A nanobody against a helical face of a UBN2_3 domain

The site on this UBN2_3 domain-containing protein from asterids poses a mixed chemical problem. Its helices present glycines and aliphatic side chains among acidic and basic residues, so a binder must cover nonpolar surface while accommodating charges of both signs.

The target sequence is: MASRAPCTFNIGNQTSTIETLTGTNFKRWKEDIGIQLGLMDLDIVLRKDEFPKPTEQSSIDEKAKYEKWKRVNCLCLMIIKRSISHNLIGALPEIEKAKKFFDDIAEKYQVI

The starting binder, a 123-residue nanobody, is: QVQLVESGGGLVQAGGSLRLSCAASGFTFNLFLMGWYRQAPGKEREFVAAIVARDGSTYYADSVKGRFTISRDNAKNTVYLQMNSLKPEDTAVYYCAVLLPPRGSIFDYERYWGQGTQVTVSS

In silico complex, binder last:
């Protein structure tokens, strides 16, 4: 029973330039993802892990911040997932937070 | 310290052209990303155009593609925005920006902004 709502997104033409992640292009892939996030100011929103889910007592401002964070998180996940193969996606656990999803991939592929 | 100085803004009739310049100093000119953003009255700042330091790749917002051209002169540490076929909707304060990612993270870019230059397009 998936309760995840479909993301509403318009990524525009910026994501068409991201190479698919391979074993040999991690630095390029990381930079390409970073360019897309930075251009759309998505990184600013995701610096915090997650805003608390609103309650009936939450202010209008708190509810709006959570909804914005949720939309940006969904958009970022779609950008990352479009740039990796079905095989890799199928081998990863389901992770709902884009920052953790990216960090886990980066840790696996990082060769310093 | 990083400093960005924009110039080239002004008042122009619809259909006209302007060329913005952004002179950058206080760092080596191998920045990650340089670009232009704009903010119209009552709206949030939005992306206009960017150029990537590593390979010169350029990016444009759909609303300006085909009309605006970003370029750079590494010898002068300067980025240019050639704006042609200007429309009243292009009226905004235009900001030059540079983005540097911290090492190892794409979720915490350092952002440096110029003071902005006003572009006004009359009908």
């Amino acid at each position: 029973m998936a309760s995840r709502a479909p993301c509403t997104f318009n990524i525009g033409n910026q994501t068409s330039t991201i190479e698919t992640l391979t074993g040999t292009n991690f630095k390029r892939w990381k930079e390409d993802i970073g360019i897309q996030l930075g251009l759309m100011d998505l990184d600013i929103v995701l610096r915090k892990d997650e805003f608390p889910k609103p309650t009936e007592q939450s202010s209008i401002d708190e509810k709006a911040k959570y909804e914005k964070w949720k939309r940006v998180n969904c958009l970022c996940l779609m950008i990352i997932k479009r740039s990796i193969s079905h095989n890799l996606i199928g081998a990863l656990p389901e992770i709902e937070k884009a920052k953790k999803f990216f960090d886990d991939i980066a840790e696996k592929y990082q060769v310093i | 310290q990083v400093q960005l100085v924009e110039s080239g803004g002004g008042l122009v009739q619809a259909g006209g052209s302007l060329r913005l310049s952004c002179a950058a100093s206080g760092f080596t000119f191998n920045l990650f990303l340089m670009g232009w953003y704009r903010q119209a009255p009552g709206k949030e700042r939005e992306f206009v155009a960017a150029i990537v330091a590593r390979d010169g790749s350029t990016y444009y917002a759909d609303s300006v593609k085909g009309r605006f051209t970003i370029s750079r002169d590494n010898a002068k540490n300067t980025v240019y925005l050639q704006m042609n076929s200007l429309k009243p909707e292009d009226t905004a304060v235009y900001y030059c920006a540079v983005l540097l990612p911290p090492r190892g993270s794409i979720f915490d870019y350092e952002r440096y902004w110029g003071q902005g230059t006003q572009v006004t397009v009359s009908s």

All structures here are computed, and every binding outcome is judged from those models rather than measured. Numbering runs sequentially along each chain and follows no antibody scheme.

The first candidate combines Y109D and R111M in CDR3. Binder Y109 lies against target G34 and G38, while R111 hydrogen-bonds to the G38 backbone and pairs with target D41 and D43. With both substitutions in place, the binder is predicted to underperform the starting design, which remains the current lead. No reliable pose emerges; losing the ring, losing the positive charge or adding an acid could each contribute.

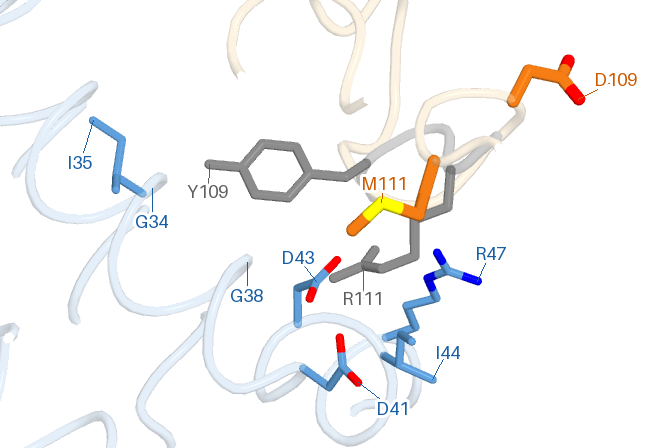
Y109D and R111M are laid onto the earlier pose near target G34, G38, D41 and D43, with old side chains gray, new ones orange and target residues blue. The close-ups each come from a single predicted structure, whose polar contacts are dashed; the text counts only contacts that most of the models share.

The next candidate pairs L33I in CDR1, where leucine touches target L39, with Y109W at the ring facing the glycines. Predicted binding improves, and both substitutions are kept. Binder I33 reaches target I35 as well as L39. W109 retains the glycine contacts and a hydrogen bond to the target's G34 backbone, and extends to I35 and D43. Glycines leave a helix surface open, which plausibly suits a broad indole, although neither substitution is tested alone.

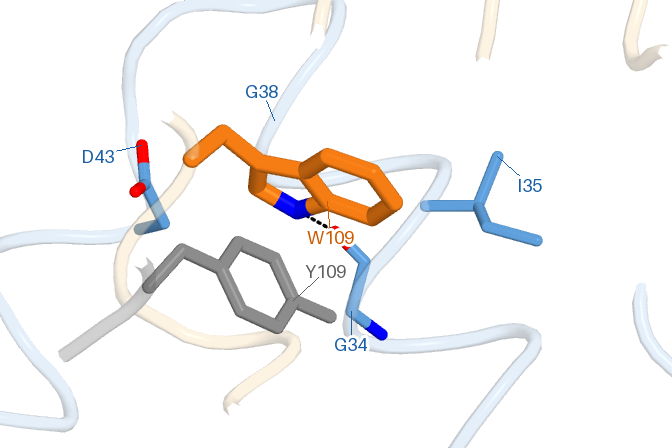
Y109W is shown with target G34, I35, G38 and D43.

S57R replaces a CDR2 serine that has no steady contact with the target. Compared with the current lead, the computed outcome is a gain, and R57 is carried forward. The arginine forms salt bridges with target E31 and D32 and rests against R28. Reaching the acidic pair apparently outweighs the repulsion from that neighboring positive charge.

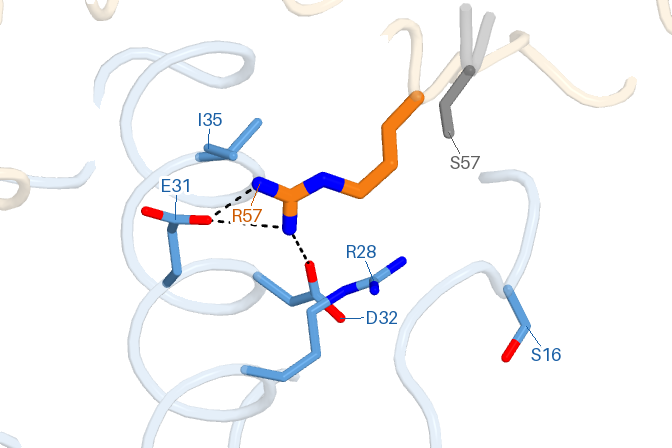
S57R is shown with target R28, E31 and D32.

T58S in CDR2 comes together with F107P in CDR3. Binder T58 only grazes target T17, whereas F107 sits against target K30, G34, L46 and F102 and makes a backbone hydrogen bond to R47. The predicted result is a large loss. S58 gains a backbone hydrogen bond to target T15, but P107 keeps only the L46 contact. Proline lacks both an aromatic face and a backbone NH, making it the likelier cause.

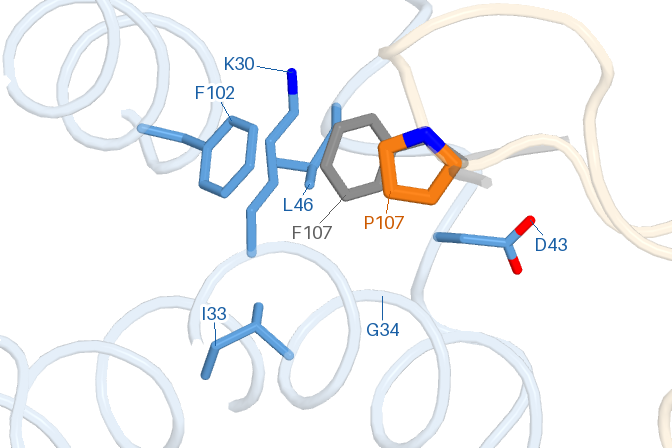
F107P is shown with target K30, G34, L46 and F102.

R111K alters the CDR3 arginine that bridges target D41 and D43. Modelled affinity is compromised, and the current lead stands. Lysine preserves the bonds to target G38 and D41 but loses D43, probably because its compact ammonium group spans neighboring carboxylates less readily than guanidinium does.

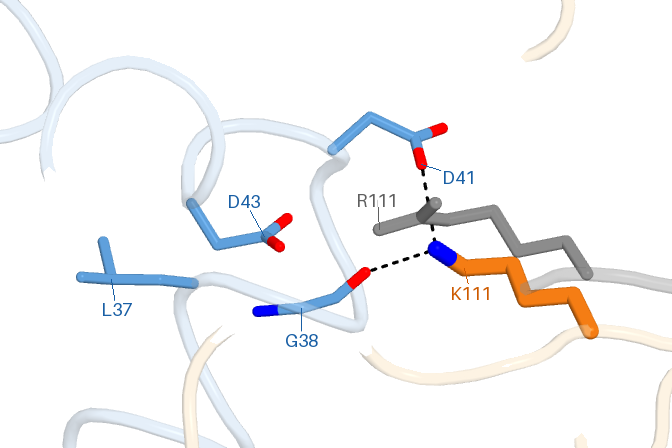
R111K is shown with target G38, D41 and D43.

I33V and Y59L shorten binder residues that both touch target I35. Y59, in CDR2, also contacts target T17 and L39 and hydrogen-bonds to D32. As a result of the pair, predicted affinity is neither gained nor lost, and neither is adopted. V33 still meets target I35, and L59 keeps T17 and L39, suggesting that the tyrosine's hydrogen bond is dispensable.

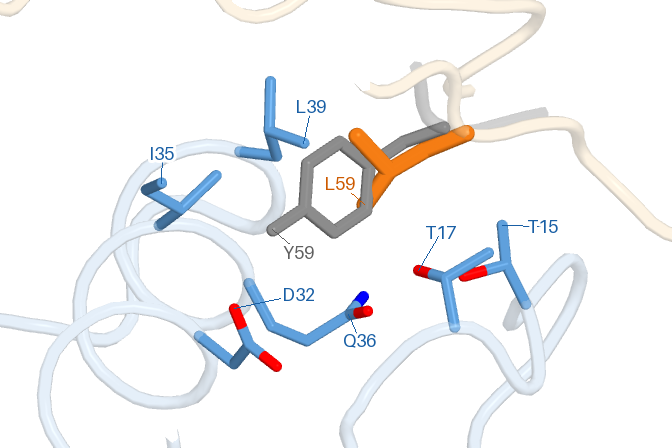
Y59L is shown with target T17, D32, I35 and L39.

Y59K puts a positive charge in place of the same ring, beside target T17, I35 and L39. With it, the binder is expected to fall far short of the current lead. The model finds no dependable pose, so contacts cannot explain the loss. One possibility is that another cation sits poorly in a loop already carrying binder R54 and R57.

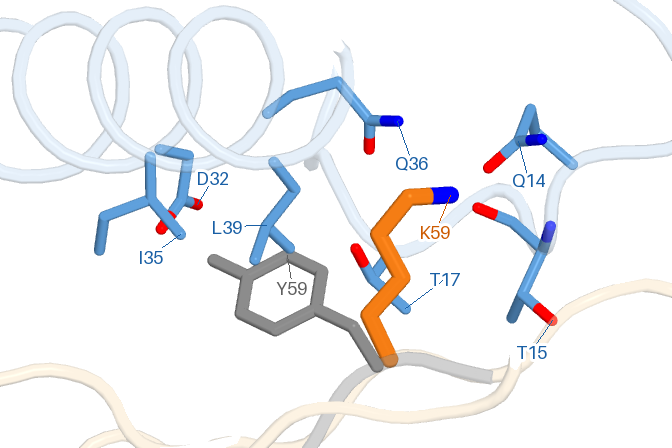
Y59K is laid onto the earlier pose near target T17, D32, I35 and L39.

I33F enlarges the binder's contact with target I35, while D108N neutralizes the CDR3 aspartate paired with target R47. Computed binding worsens sharply, and the pose is uncertain. The phenyl ring may crowd the helix, and asparagine cannot form a salt bridge, but the two effects are not separated.

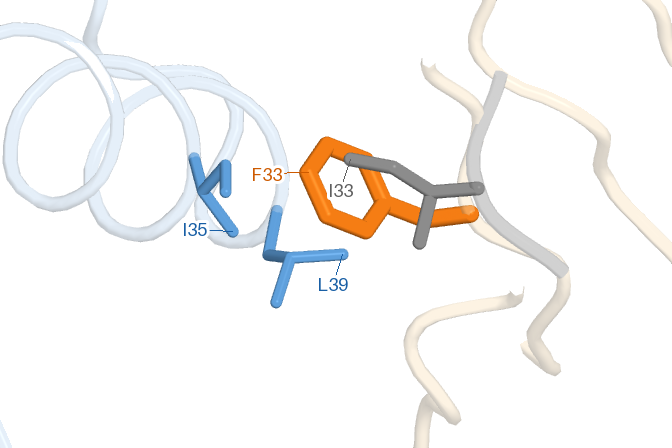
I33F is shown with target I35 and L39.

P101L changes a CDR3 proline with no steady target contact, and accompanies a return of R111K at the bridge to target D41 and D43. Against the current lead, the predicted outcome is a gain, and both are carried forward. K111 again bonds to target G38 and D41, while L101 makes no lasting contact. Since R111K alone is unfavorable, the benefit appears to come from P101L. The contacts do not explain it, though removing proline may let the loop settle differently.

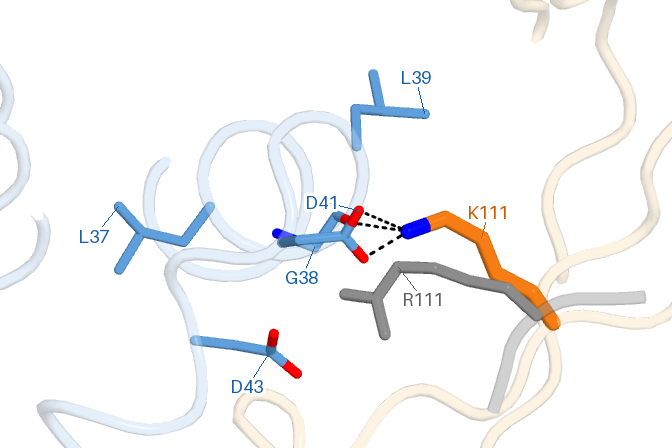
R111K is shown with target G38, L39, D41 and D43.

Y59A removes the ring now lying on target I35 and L39, and I106F enlarges a CDR3 residue resting on target K30, E31 and G34. The prediction for this candidate is a loss. A59 touches only target S16, F106 shifts to target E31 and I35, and binder R57 loses its bridge to E31. Either reduced nonpolar coverage or a poorly fitting phenylalanine could be responsible.

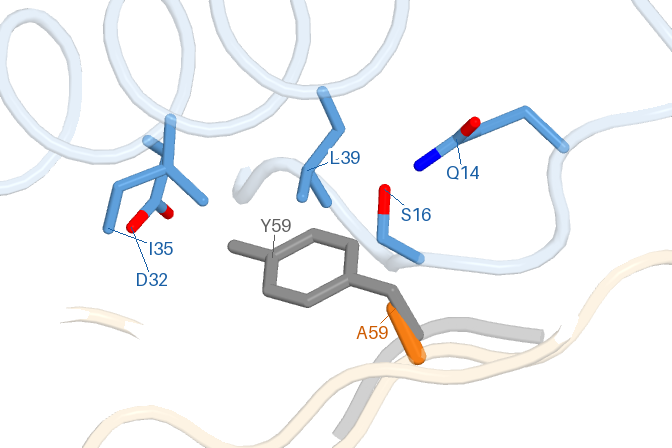
Y59A is shown with target S16, I35 and L39.

D55Y replaces a CDR2 aspartate near the like charge of target E31, while K111E reverses the charge paired with target D41. Expected affinity is severely compromised, and no trustworthy pose is found. Repulsion between the new glutamate and target D41 and D43 is a reasonable inference, although the tyrosine may share the blame.

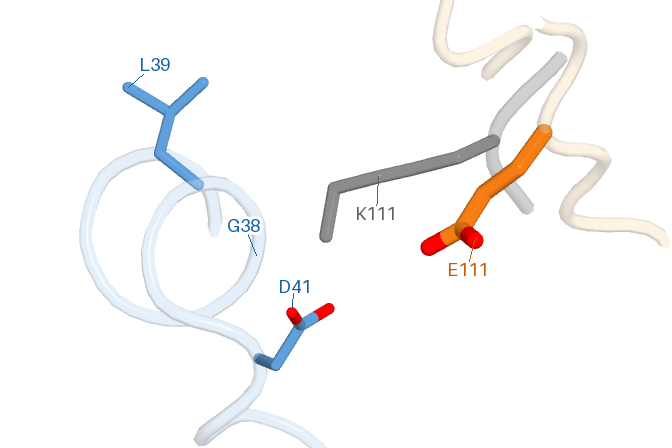
K111E is laid onto the earlier pose near target G38, L39 and D41.

L99A trims a CDR3 leucine that leans on target L39. As a result, much predicted affinity is lost. Alanine makes no steady contact, and binder V52 and W109 lose their packing against target I35 and D43, respectively. The leucine thus seems both to cover nonpolar surface and to support the surrounding fit.

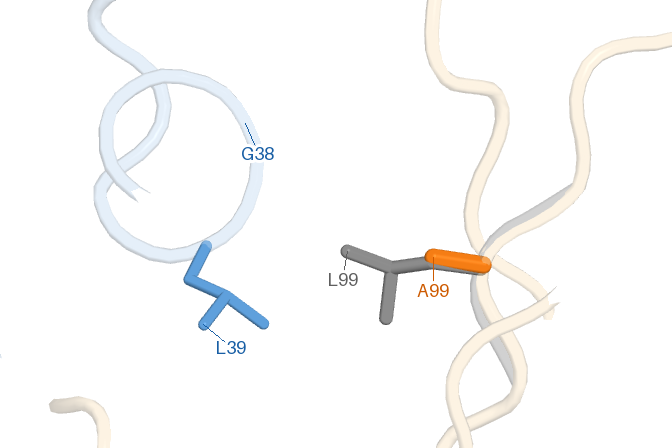
L99A is shown with target G38 and L39.

L31F enlarges a CDR1 leucine that touches target E31. With phenylalanine in place, the modelled binder roughly matches the current lead, which is retained. F31 additionally reaches target I35, but binder I33 loses target L39 and V52 loses I35, so the changes may cancel.

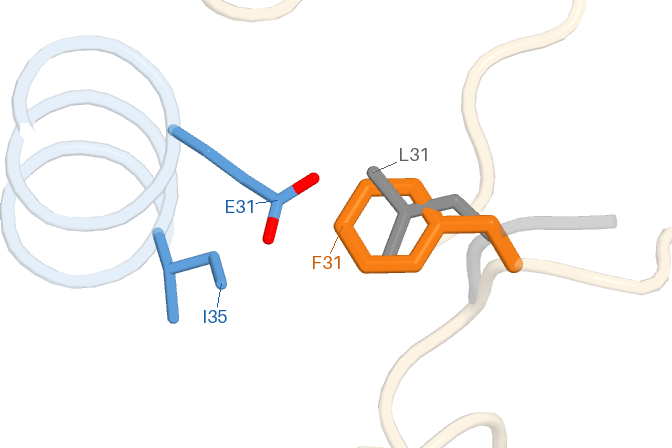
L31F is shown with target E31 and I35.

Y59E introduces an acid where tyrosine covers target I35 and L39. Predicted binding holds, and the substitution is not taken up. Glutamate still touches L39, presumably through its methylene groups. Its contrast with lysine suggests that the sign of the charge matters more here than aromaticity.

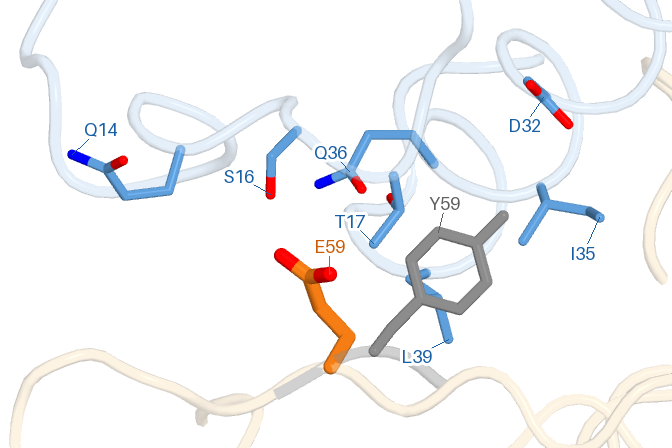
Y59E is shown with target D32, I35 and L39.

D55R reverses the binder charge near target E31, and K111H replaces the lysine bonded to target G38 and D41. Relative to the current lead, the computed outcome is a wash, and neither is kept. R55 pairs with target E31 and D32 but approaches R28, while binder R57 gives up E31. H111 keeps the G38 hydrogen bond without the D41 salt bridge. The new ion pairs plausibly just offset those surrendered.

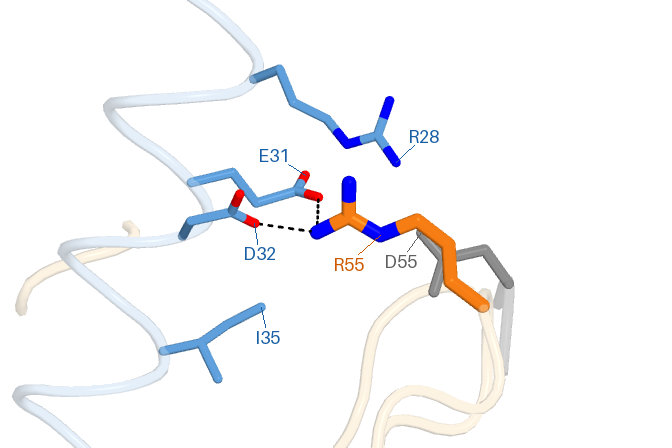
D55R is shown with target R28, E31 and D32.

D108Q exchanges the aspartate paired with target R47 for a longer, neutral amide. Predicted affinity is compromised. Glutamine still lies against R47, but the salt bridge disappears, as does packing by binder L31 and V52. Together with the candidate containing D108N, this suggests that the negative charge matters.

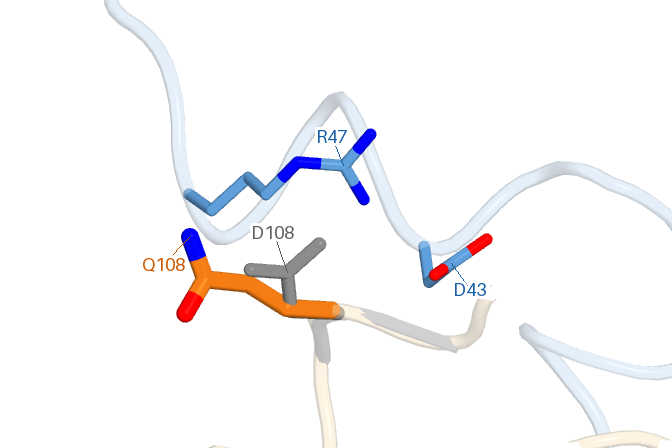
D108Q is shown with target D43 and R47.

The best design overall carries L33I, S57R, P101L, Y109W and R111K. Its interface is modelled with confidence, and it is predicted to bind far better than the starting nanobody.

Its sequence is: QVQLVESGGGLVQAGGSLRLSCAASGFTFNLFIMGWYRQAPGKEREFVAAIVARDGRTYYADSVKGRFTISRDNAKNTVYLQMNSLKPEDTAVYYCAVLLLPRGSIFDWEKYWGQGTQVTVSS

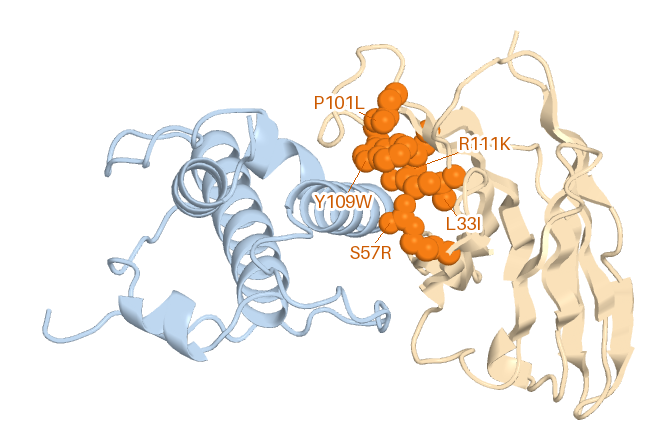
The final complex is shown with the target pale blue, the binder pale orange and the side chains that differ from the start as orange spheres.

The predictions favor a nonpolar center over target G34, I35, G38 and L39: a broad aromatic at binder position 109, leucine at 99 and a branched aliphatic at 33, with F107 extending toward target L46 and F102. Around it they favor complementary charges, namely arginine at binder 57 for target E31 and D32, aspartate at 108 for target R47, and a basic hydrogen-bond donor at 111 for target G38 and D41. Arginine does better than lysine there in the direct comparison. Leucine appears preferable to proline at 101, despite making no steady contact.

Binder positions 31 and 59 allow some variation, but the models disfavor lysine at 59, alanine at 99 and a neutral amide at 108. On the weaker evidence of paired substitutions, they also argue against proline at 107, phenylalanine at 33 or 106, alanine at 59 and acids at 109 or 111.